The target was an MmcQ-like protein from Pedobacter. Its site was a mostly helical surface, where a stretch near the N-terminus lay beside a stretch near the C-terminus and presented a mix of hydrophobic and charged side chains.

Target sequence: MITAAWIESVCLDFEGVTEHPHFDKKAFKFKNRIFATLDFERGKLSIKLSEIDQSVFCDFQPEKIYRANGAWGKQGWTIFAFNTLKSAMLIDALTLGYVMISQNKNKLS

The binder was a nanobody of 114 residues, numbered here sequentially along the chain and not by an antibody scheme.

Starting sequence: QVQLVETGGGLVQPGGSLRLSCTASGFTVSKRAMTWYRQAPGKQRELVAVIFARDGSTNYTDSVRGRFTISRDNTKNMVYLQMNSLKPEDTAVYYCNVIGNLSWGQGTQVTVSS

The two are predicted to dock like this:
């Protein structure tokens, strides 16, 4: 079973990522841009993904992976009910979110 | 520039063991989460193991848990995957990587066959 602490460890091992309070959640930022937020109490991880990546993950497990409500979902925010998801999938999703925000479209880190 | 070179693959009988090595350059292994992935013919690349920098903890995909061990040698800037009790379904090209990097090395072929 995947824990919030494990997710926190993954996020903080990305180069240049820092953690910050974000309302009742924890946000993970690169260069002052949030790419993921972690809700410890509800067991939810939100990741900003491209439209294509968002669709792929949501189609794979729609009961556990779904778009955020309203404009947030349209902007790519995707919610993962992570407790029973596989670690490989979560690392892949977080990596894609990180690359999107960190690359500025023309970088690999 | 990040570079990752995988070695140590080969042909081995079921039940056998291999140790894969990953030589890293362009970054410090001890400061980043390091991973092993594998890709069998006609399959998607899948995560096999991760070792985290912050606490040194490890995680494994279910099919290899208890048989494979990821470790690192910070003095040599290397990462290892010890593979025991190998099965034909472990046959794949194995790749190491660092969290956040989308570029891949050549990989190393592991073939488990009698």
């Amino acid at each position: 079973m995947i824990t919030a602490a494990w997710i926190e460890s993954v996020c903080l091992d990305f180069e240049g990522v820092t953690e910050h309070p974000h309302f009742d959640k924890k946000a993970f930022k690169f260069k002052n841009r949030i790419f993921a937020t972690l809700d410890f109490e509800r067991g939810k991880l939100s990741i900003k993904l491209s439209e294509i990546d968002q669709s792929v993950f949501c189609d794979f497990q729609p009961e556990k992976i779904y778009r955020a409500n309203g404009a947030w979902g349209k902007q790519g925010w995707t919610i993962f009910a992570f407790n029973t998801l596989k670690s490989a999938m979560l690392i892949d999703a977080l990596t894609l979110g990180y690359v999107m925000i960190s690359q500025n479209k023309n970088k690999l880190s | 520039q990040v570079q990752l070179v995988e070695t140590g693959g080969g042909l081995v009988q079921p039940g056998g063991s291999l140790r894969l090595s990953c030589t890293a350059s362009g970054f410090t292994v001890s400061k980043r989460a390091m991973t092993w992935y594998r890709q069998a013919p006609g399959k998607q690349r899948e995560l096999v193991a991760v070792i985290f920098a912050r606490d040194g903890s490890t995680n494994y995909t279910d099919s290899v848990r208890g048989r494979f061990t990821i470790s690192r040698d910070n003095t040599k800037n290397m990462v290892y995957l010890q593979m025991n009790s190998l099965k034909p379904e472990d046959t794949a090209v194995y790749y190491c990587n660092v969290i956040g990097n989308l570029s891949w090395g050549q990989g190393t072929q592991v073939t488990v066959s009698s």

All structures and outcomes came from computation, and none was measured experimentally. In the starting model, all three binding loops (CDR1, CDR2 and CDR3) reached the target, while framework residue L47 rested against the target's A88 and I91. Each step was made on the running best, which at first was the starting design.

The first step was G100L in CDR3, where the glycine only grazed the target's F14, T95, Y98 and V99. The prediction placed G100L far below the running best. No reliable binding arrangement emerged, so there were no new contacts to read. Glycine takes up little room and permits unusual backbone angles, and either property may have mattered here.

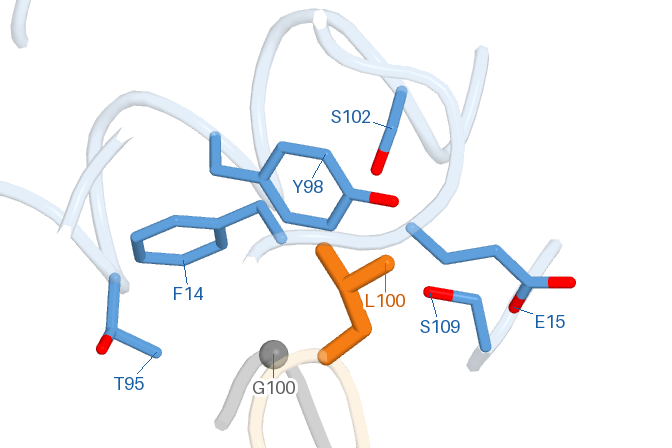
G100L overlaid on the earlier pose, with the old residue in gray, the new side chain in orange and target residues, including F14, T95 and Y98, in blue. In every panel, a dashed line is a polar contact in that particular model; the discussion ignores those that don't recur across predictions.

F52A/R54A trimmed two CDR2 side chains. F52 had lain against the target's W6, S9 and V10, and R54 against its L12. This variant lost a great deal of predicted affinity and could not be placed with confidence. Removing so much contact surface was a plausible cause, although the pairing hid each mutation's share.

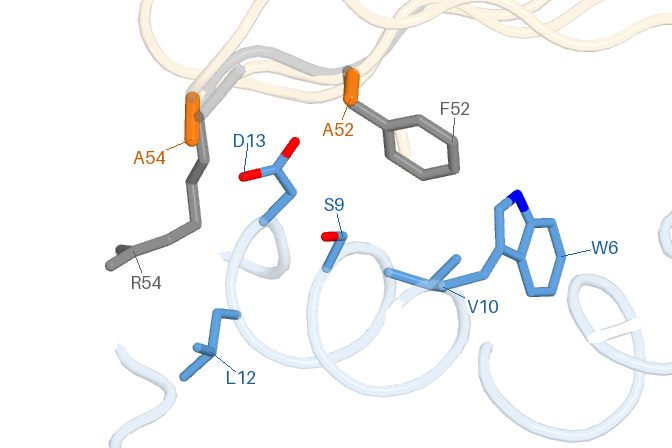
F52A/R54A superimposed on the earlier pose, near target residues W6, S9, V10 and L12.

A33K/G100S changed a CDR1 alanine that sat against the target's D13, along with the glycine that skimmed the patch around its F14 and Y98. The modelled strength of binding shrank sharply, and the binder's position became uncertain. A lysine near an aspartate can look attractive, but it needs room to reach the charge. Crowding there or the loss of glycine could have been responsible.

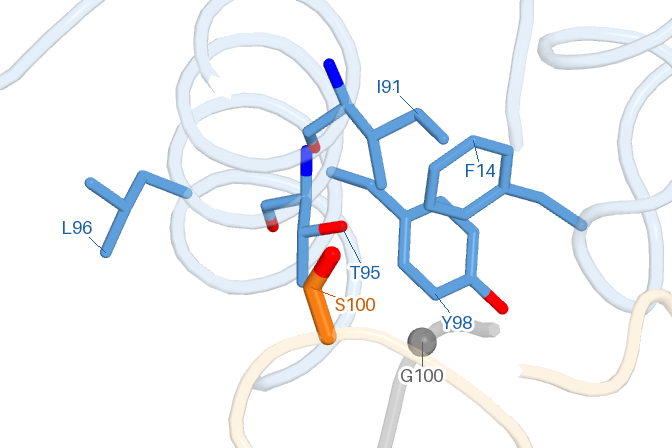
G100S laid onto the earlier pose, beside target residues F14, I91, T95 and Y98.

Next came A53I/L102M. In CDR2, A53 made a backbone hydrogen bond to the target's D13, and in CDR3, L102 leaned on the target's V99. Predicted affinity was severely compromised, with no dependable model of the complex. A branched isoleucine might have disturbed the backbone bond, but the methionine's effect could not be separated out.

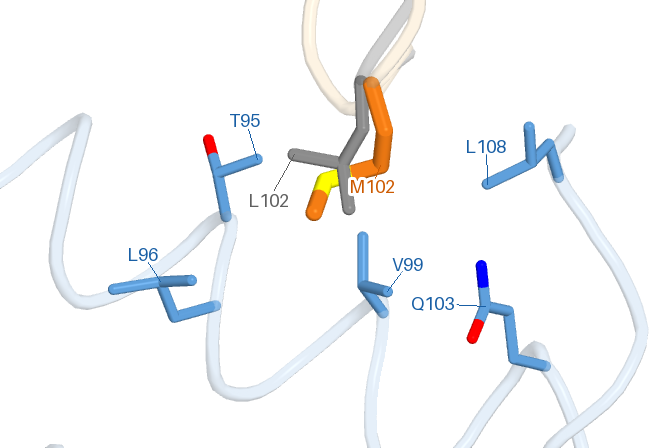
L102M overlaid on the earlier pose, with target residues T95, L96, V99 and Q103.

R54M replaced the arginine lying along the target's L12 with an uncharged side chain that was also long and flexible. The calculation classified this mutant as strongly affinity-reducing and found no convincing placement for it. Methionine would ordinarily suit a leucine neighbour, so the arginine probably offered something more, perhaps a positive charge near the target's acidic D13.

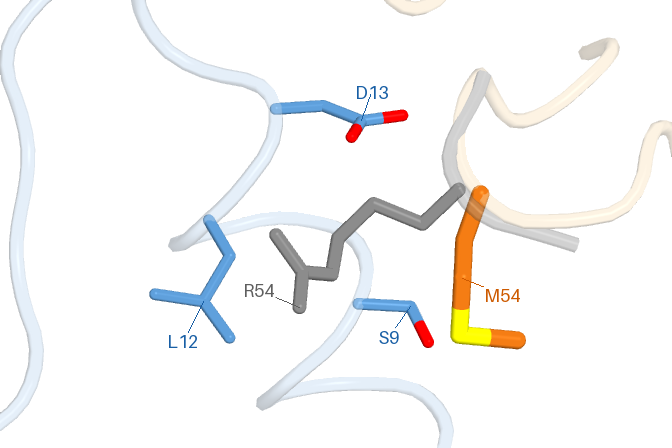
R54M set on the earlier pose, near target residues S9, L12 and D13.

N101P altered a CDR3 asparagine that had no lasting contact with the target. The substitution was predicted to reduce affinity greatly, and it left the binding arrangement unresolved. Lost contacts could not explain this. Proline restricts the backbone and lacks an amide hydrogen, so it may have reshaped the loop carrying the binder's I99 and L102.

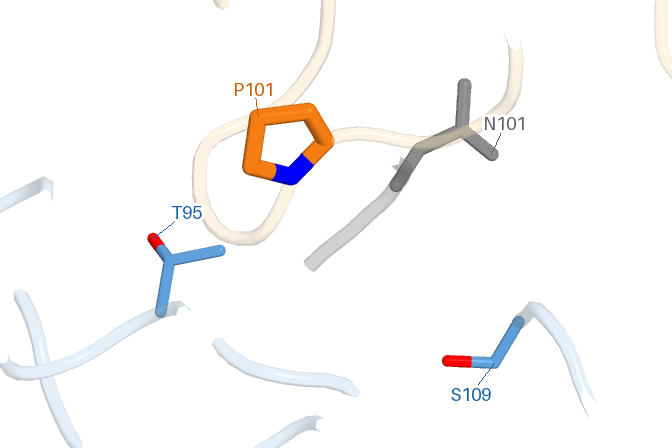
N101P superimposed on the earlier pose, with target residues T95 and S109.

F52L exchanged the aromatic ring facing the target's W6, S9 and V10 for a smaller aliphatic group. The prediction put it far above the starting design, and it became the running best. L52 touched only the target's V10, while the binder's I99 gained contact with the target's D13. A smaller side chain may have let the neighbouring loops settle better, a reminder that touching more residues need not mean fitting better.

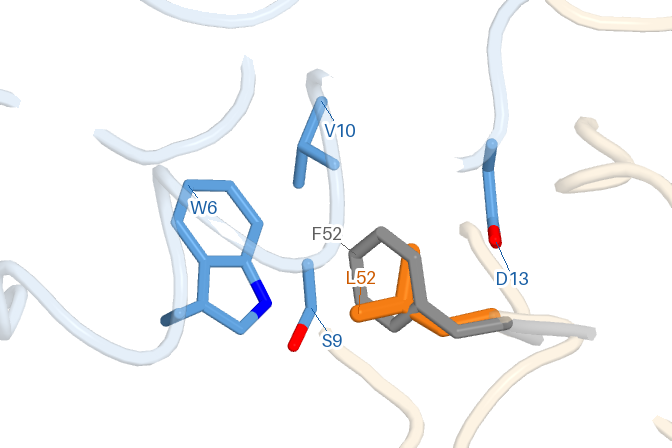
F52L with target residues W6, S9, V10 and D13.

With L52 carried forward, I99Y changed the CDR3 isoleucine that now rested on the target's D13 and F14. The variant lost much of its computed affinity, and no trustworthy pose was found. Tyrosine's long, rigid ring and polar tip probably fitted poorly into a space occupied by a compact hydrophobic group.

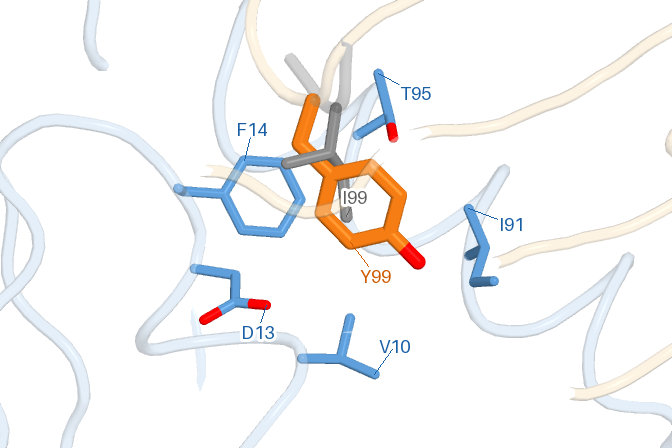
I99Y laid onto the earlier pose, among target residues V10, D13, F14 and I91.

L52G/A53S removed the side chain touching the target's V10 and added a hydroxyl to the residue whose backbone bonded to its D13. The expected strength of binding fell steeply, and the model could not settle on a placement. Glycine may have left a gap or loosened CDR2, though the serine could also have contributed.

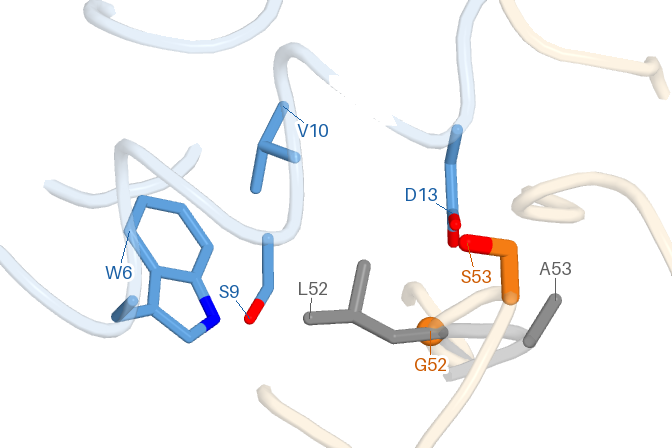
L52G/A53S overlaid on the earlier pose, near target residues W6, S9, V10 and D13.

A53L changed that same alanine, the backbone partner of the target's D13, on its own. Modelled affinity was badly compromised. L53 kept the backbone bond, but the binder shifted, and its R32 lost a hydrogen bond to the backbone of D13. The extra bulk in CDR2 was apparently accommodated at the expense of CDR1.

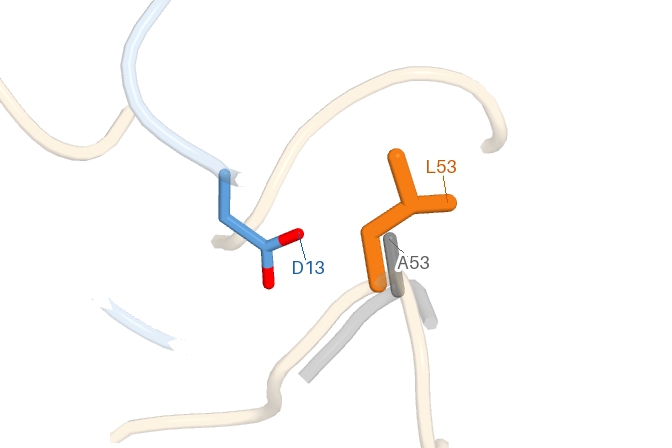
A53L beside target residue D13.

V50W enlarged a CDR2 valine that lay against the target's I91. This mutant was classed as strongly affinity-reducing in the prediction. The tryptophan reached the target's W6 and S87 as well as I91, and the binder's L47 gained contact with I91 too. These added contacts did not explain the loss, although the large ring may have strained the fit.

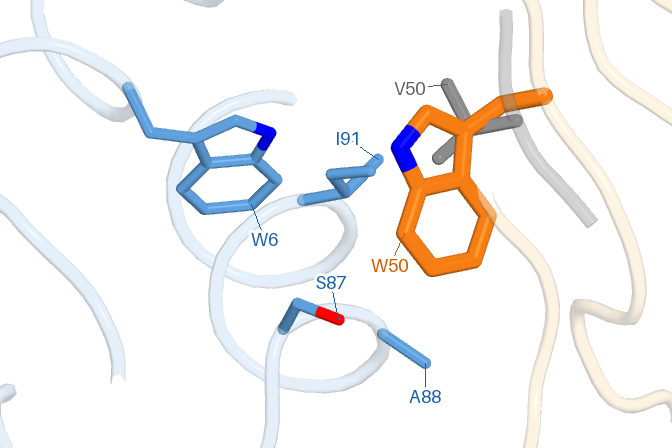
V50W among target residues W6, S87, A88 and I91.

T28S/V29I made two conservative changes in CDR1, at positions with no steady hold on the target. The pair enhanced predicted affinity and joined L52 in the running best. Neither new residue made a lasting contact, so the interface offered no direct explanation. Better support for the loop carrying the binder's R32 and A33 was one possibility, and neither mutation could be credited alone.

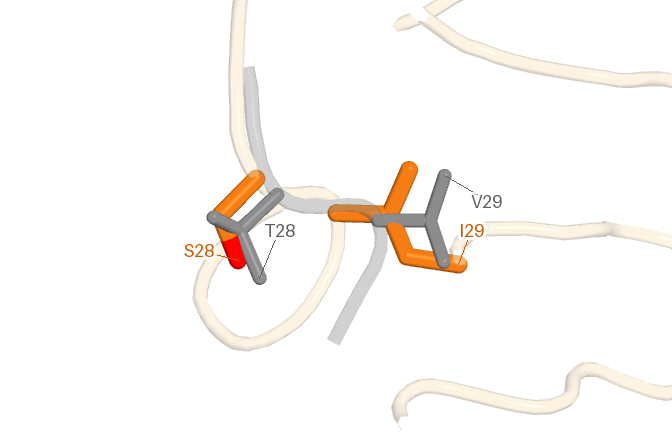
T28S/V29I, with no target residue near enough to be drawn.

A53P put a proline at the position that bonded through its backbone to the target's D13. The calculation ranked it far below the running best and gave no reliable complex. Proline cannot donate a backbone hydrogen bond, and its ring adds bulk, so it probably upset the same close approach that leucine had disturbed.

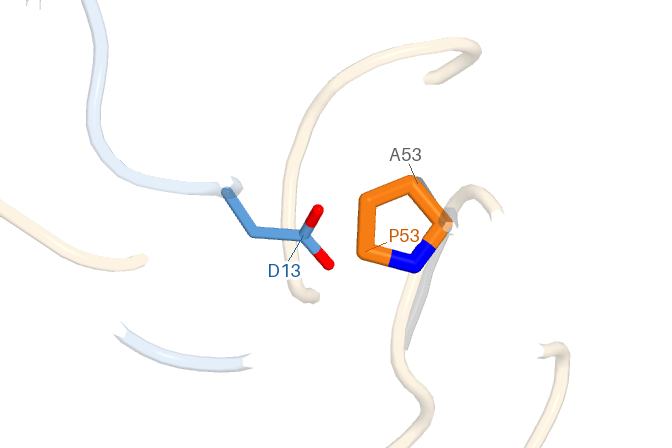
A53P superimposed on the earlier pose, next to target residue D13.

G100M gave a flexible side chain to the glycine that brushed the target's F14, T95, Y98 and V99. The variant suffered a large loss of predicted affinity, and its placement was uncertain. Since methionine fared poorly just as leucine had, the position seemed to need glycine's small size or backbone freedom more than added hydrophobic surface.

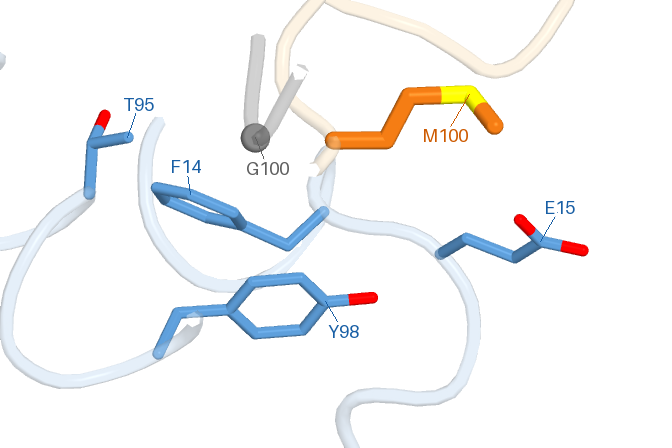
G100M set on the earlier pose, with target residues F14, E15, T95 and Y98.

R32H/D55Y involved two loops. In CDR1, R32 formed a salt bridge with the target's E15, lay against its F14 and E15, and hydrogen bonded to the backbone of its D13. In CDR2, D55 lightly touched the target's S9. The computed strength of binding dropped markedly.

H32 kept the bond to D13 and both touched and hydrogen bonded to E15, but the salt bridge and the F14 contact were gone. Y55 found no steady partner, and the binder's R54 came away from S9. Trading arginine's charge for a mostly neutral histidine was a likely cost, though the tyrosine may have shared the blame.

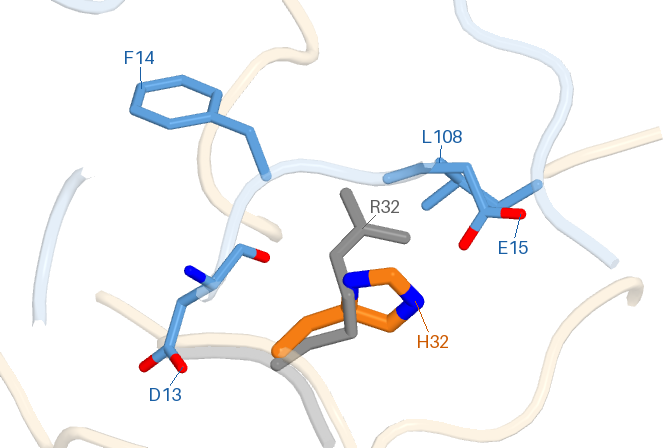
R32H with target residues D13, F14, E15 and L108.

R54M was then applied to the updated running best, in which the arginine lay against the target's S9 and L12 and hydrogen bonded to the L12 backbone. Predicted affinity was again heavily compromised, with no credible pose. Methionine's side chain cannot donate such a bond, and the two results together suggested a need for arginine's charged, polar end.

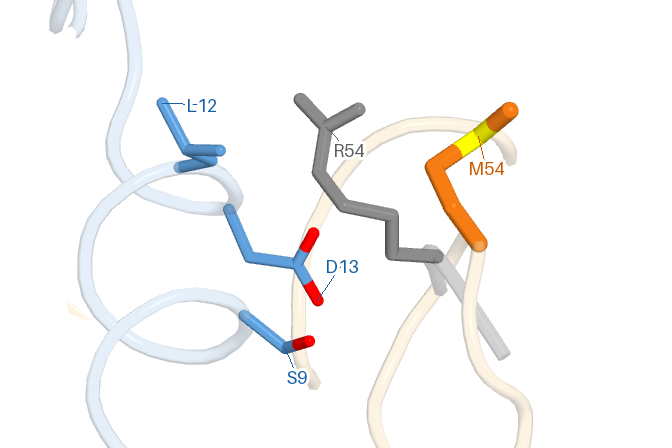
R54M overlaid on the earlier pose, beside target residues S9, L12 and D13.

L52V shortened the leucine, which by now touched the target's S9 and V10. The mutant was computed to be affinity-enhancing and became the running best. V52 retained the S9 contact. Elsewhere, the binder's L47 met the target's I91, its D55 met S9, and its S57 hydrogen bonded to W6. Hydrogen bonds from the binder's R54 and N59 to the target's L12 backbone and S87, respectively, were lost. As with F52L, less bulk seemed to let the surrounding surface sit more favorably.

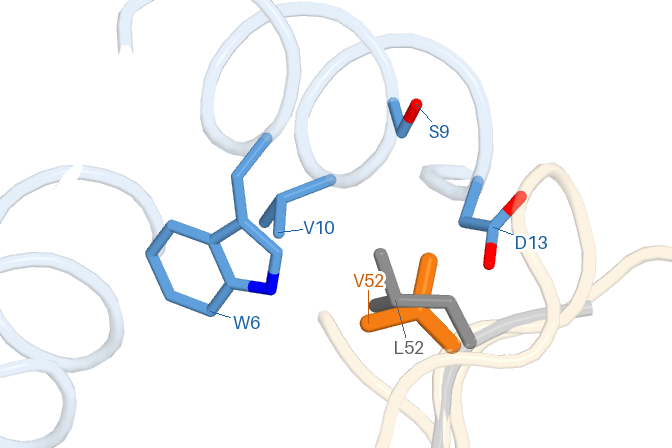
L52V near target residues W6, S9, V10 and D13.

On the V52 design, A33K/A53K put lysines in place of two alanines that both made backbone hydrogen bonds to the target's D13, with A33 also resting against it. The substitutions were predicted to reduce affinity drastically, and no clear binding arrangement remained. Any attraction to the aspartate was probably outweighed by crowding from one or both long side chains.

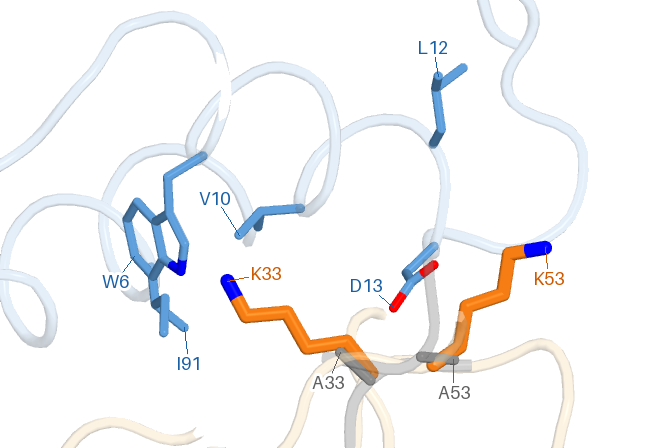
A33K/A53K laid onto the earlier pose, among target residues W6, V10, L12 and D13.

A53N/S57F changed two CDR2 residues, the alanine whose backbone bonded to the target's D13 and the serine that hydrogen bonded to its W6. The prediction placed the pair far below the running best. N53 preserved the backbone bond, while F57 lay against W6 without a hydrogen bond. The binder's R54 lost its own backbone bond to D13, and its D55 left the target's S9. Either larger side chain could have nudged the loop out of position.

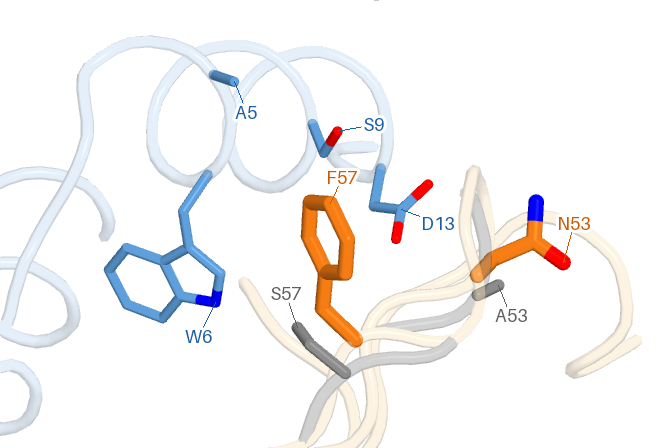
A53N/S57F with target residues A5, W6, S9 and D13.

The best design overall was T28S/V29I/F52V, reached by way of leucine at position 52. It was predicted to bind far better than the starting design, and its interface was modelled with confidence.

Final sequence: QVQLVETGGGLVQPGGSLRLSCTASGFSISKRAMTWYRQAPGKQRELVAVIVARDGSTNYTDSVRGRFTISRDNTKNMVYLQMNSLKPEDTAVYYCNVIGNLSWGQGTQVTVSS

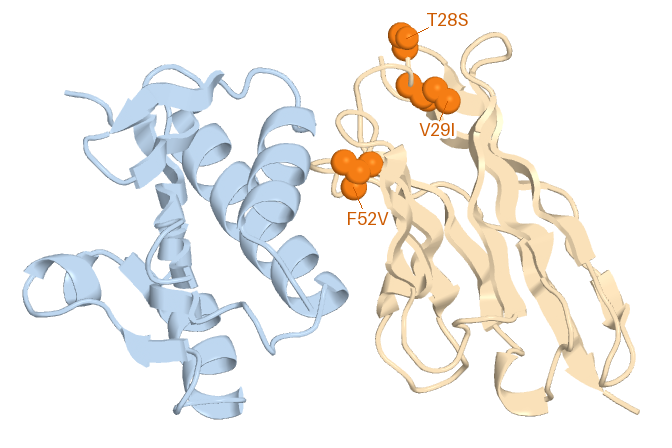
The whole final complex, with the target in pale blue, the binder in pale orange and the side chains changed by T28S/V29I/F52V as orange spheres.

For this target, the predictions favored a binder that approached D13 closely with its backbone. The binder's A33, A53 and R54 all made backbone hydrogen bonds to that aspartate, and alanine remained the preferred side chain at 33 and 53, although 33 was never changed alone. Arginine was favored at 54, along the target's S9 and L12, and probably at 32, where it formed the salt bridge with the target's E15.

Around this centre, the predictions favored compact hydrophobic side chains. At binder position 52, valine surpassed leucine, which surpassed phenylalanine, while alanine and glycine appeared only in pairs that fared poorly. Isoleucine suited position 99, against the target's D13 and F14, and glycine suited position 100. The binder's S28 and I29 helped as a pair without steady target contact.

The rim of the final model joined the binder's S57 to the target's W6 by a hydrogen bond. It also paired the binder's Y37, L47, N59, D62 and L102 with the target's D92, A88/I91, S87, K86 and V99, respectively, though no step isolated these contributions. The predictions argued against extra bulk at binder positions 50, 53, 99 and 100, against proline at 53 or 101, and against giving up the interface arginines or crowding lysines around the target's D13.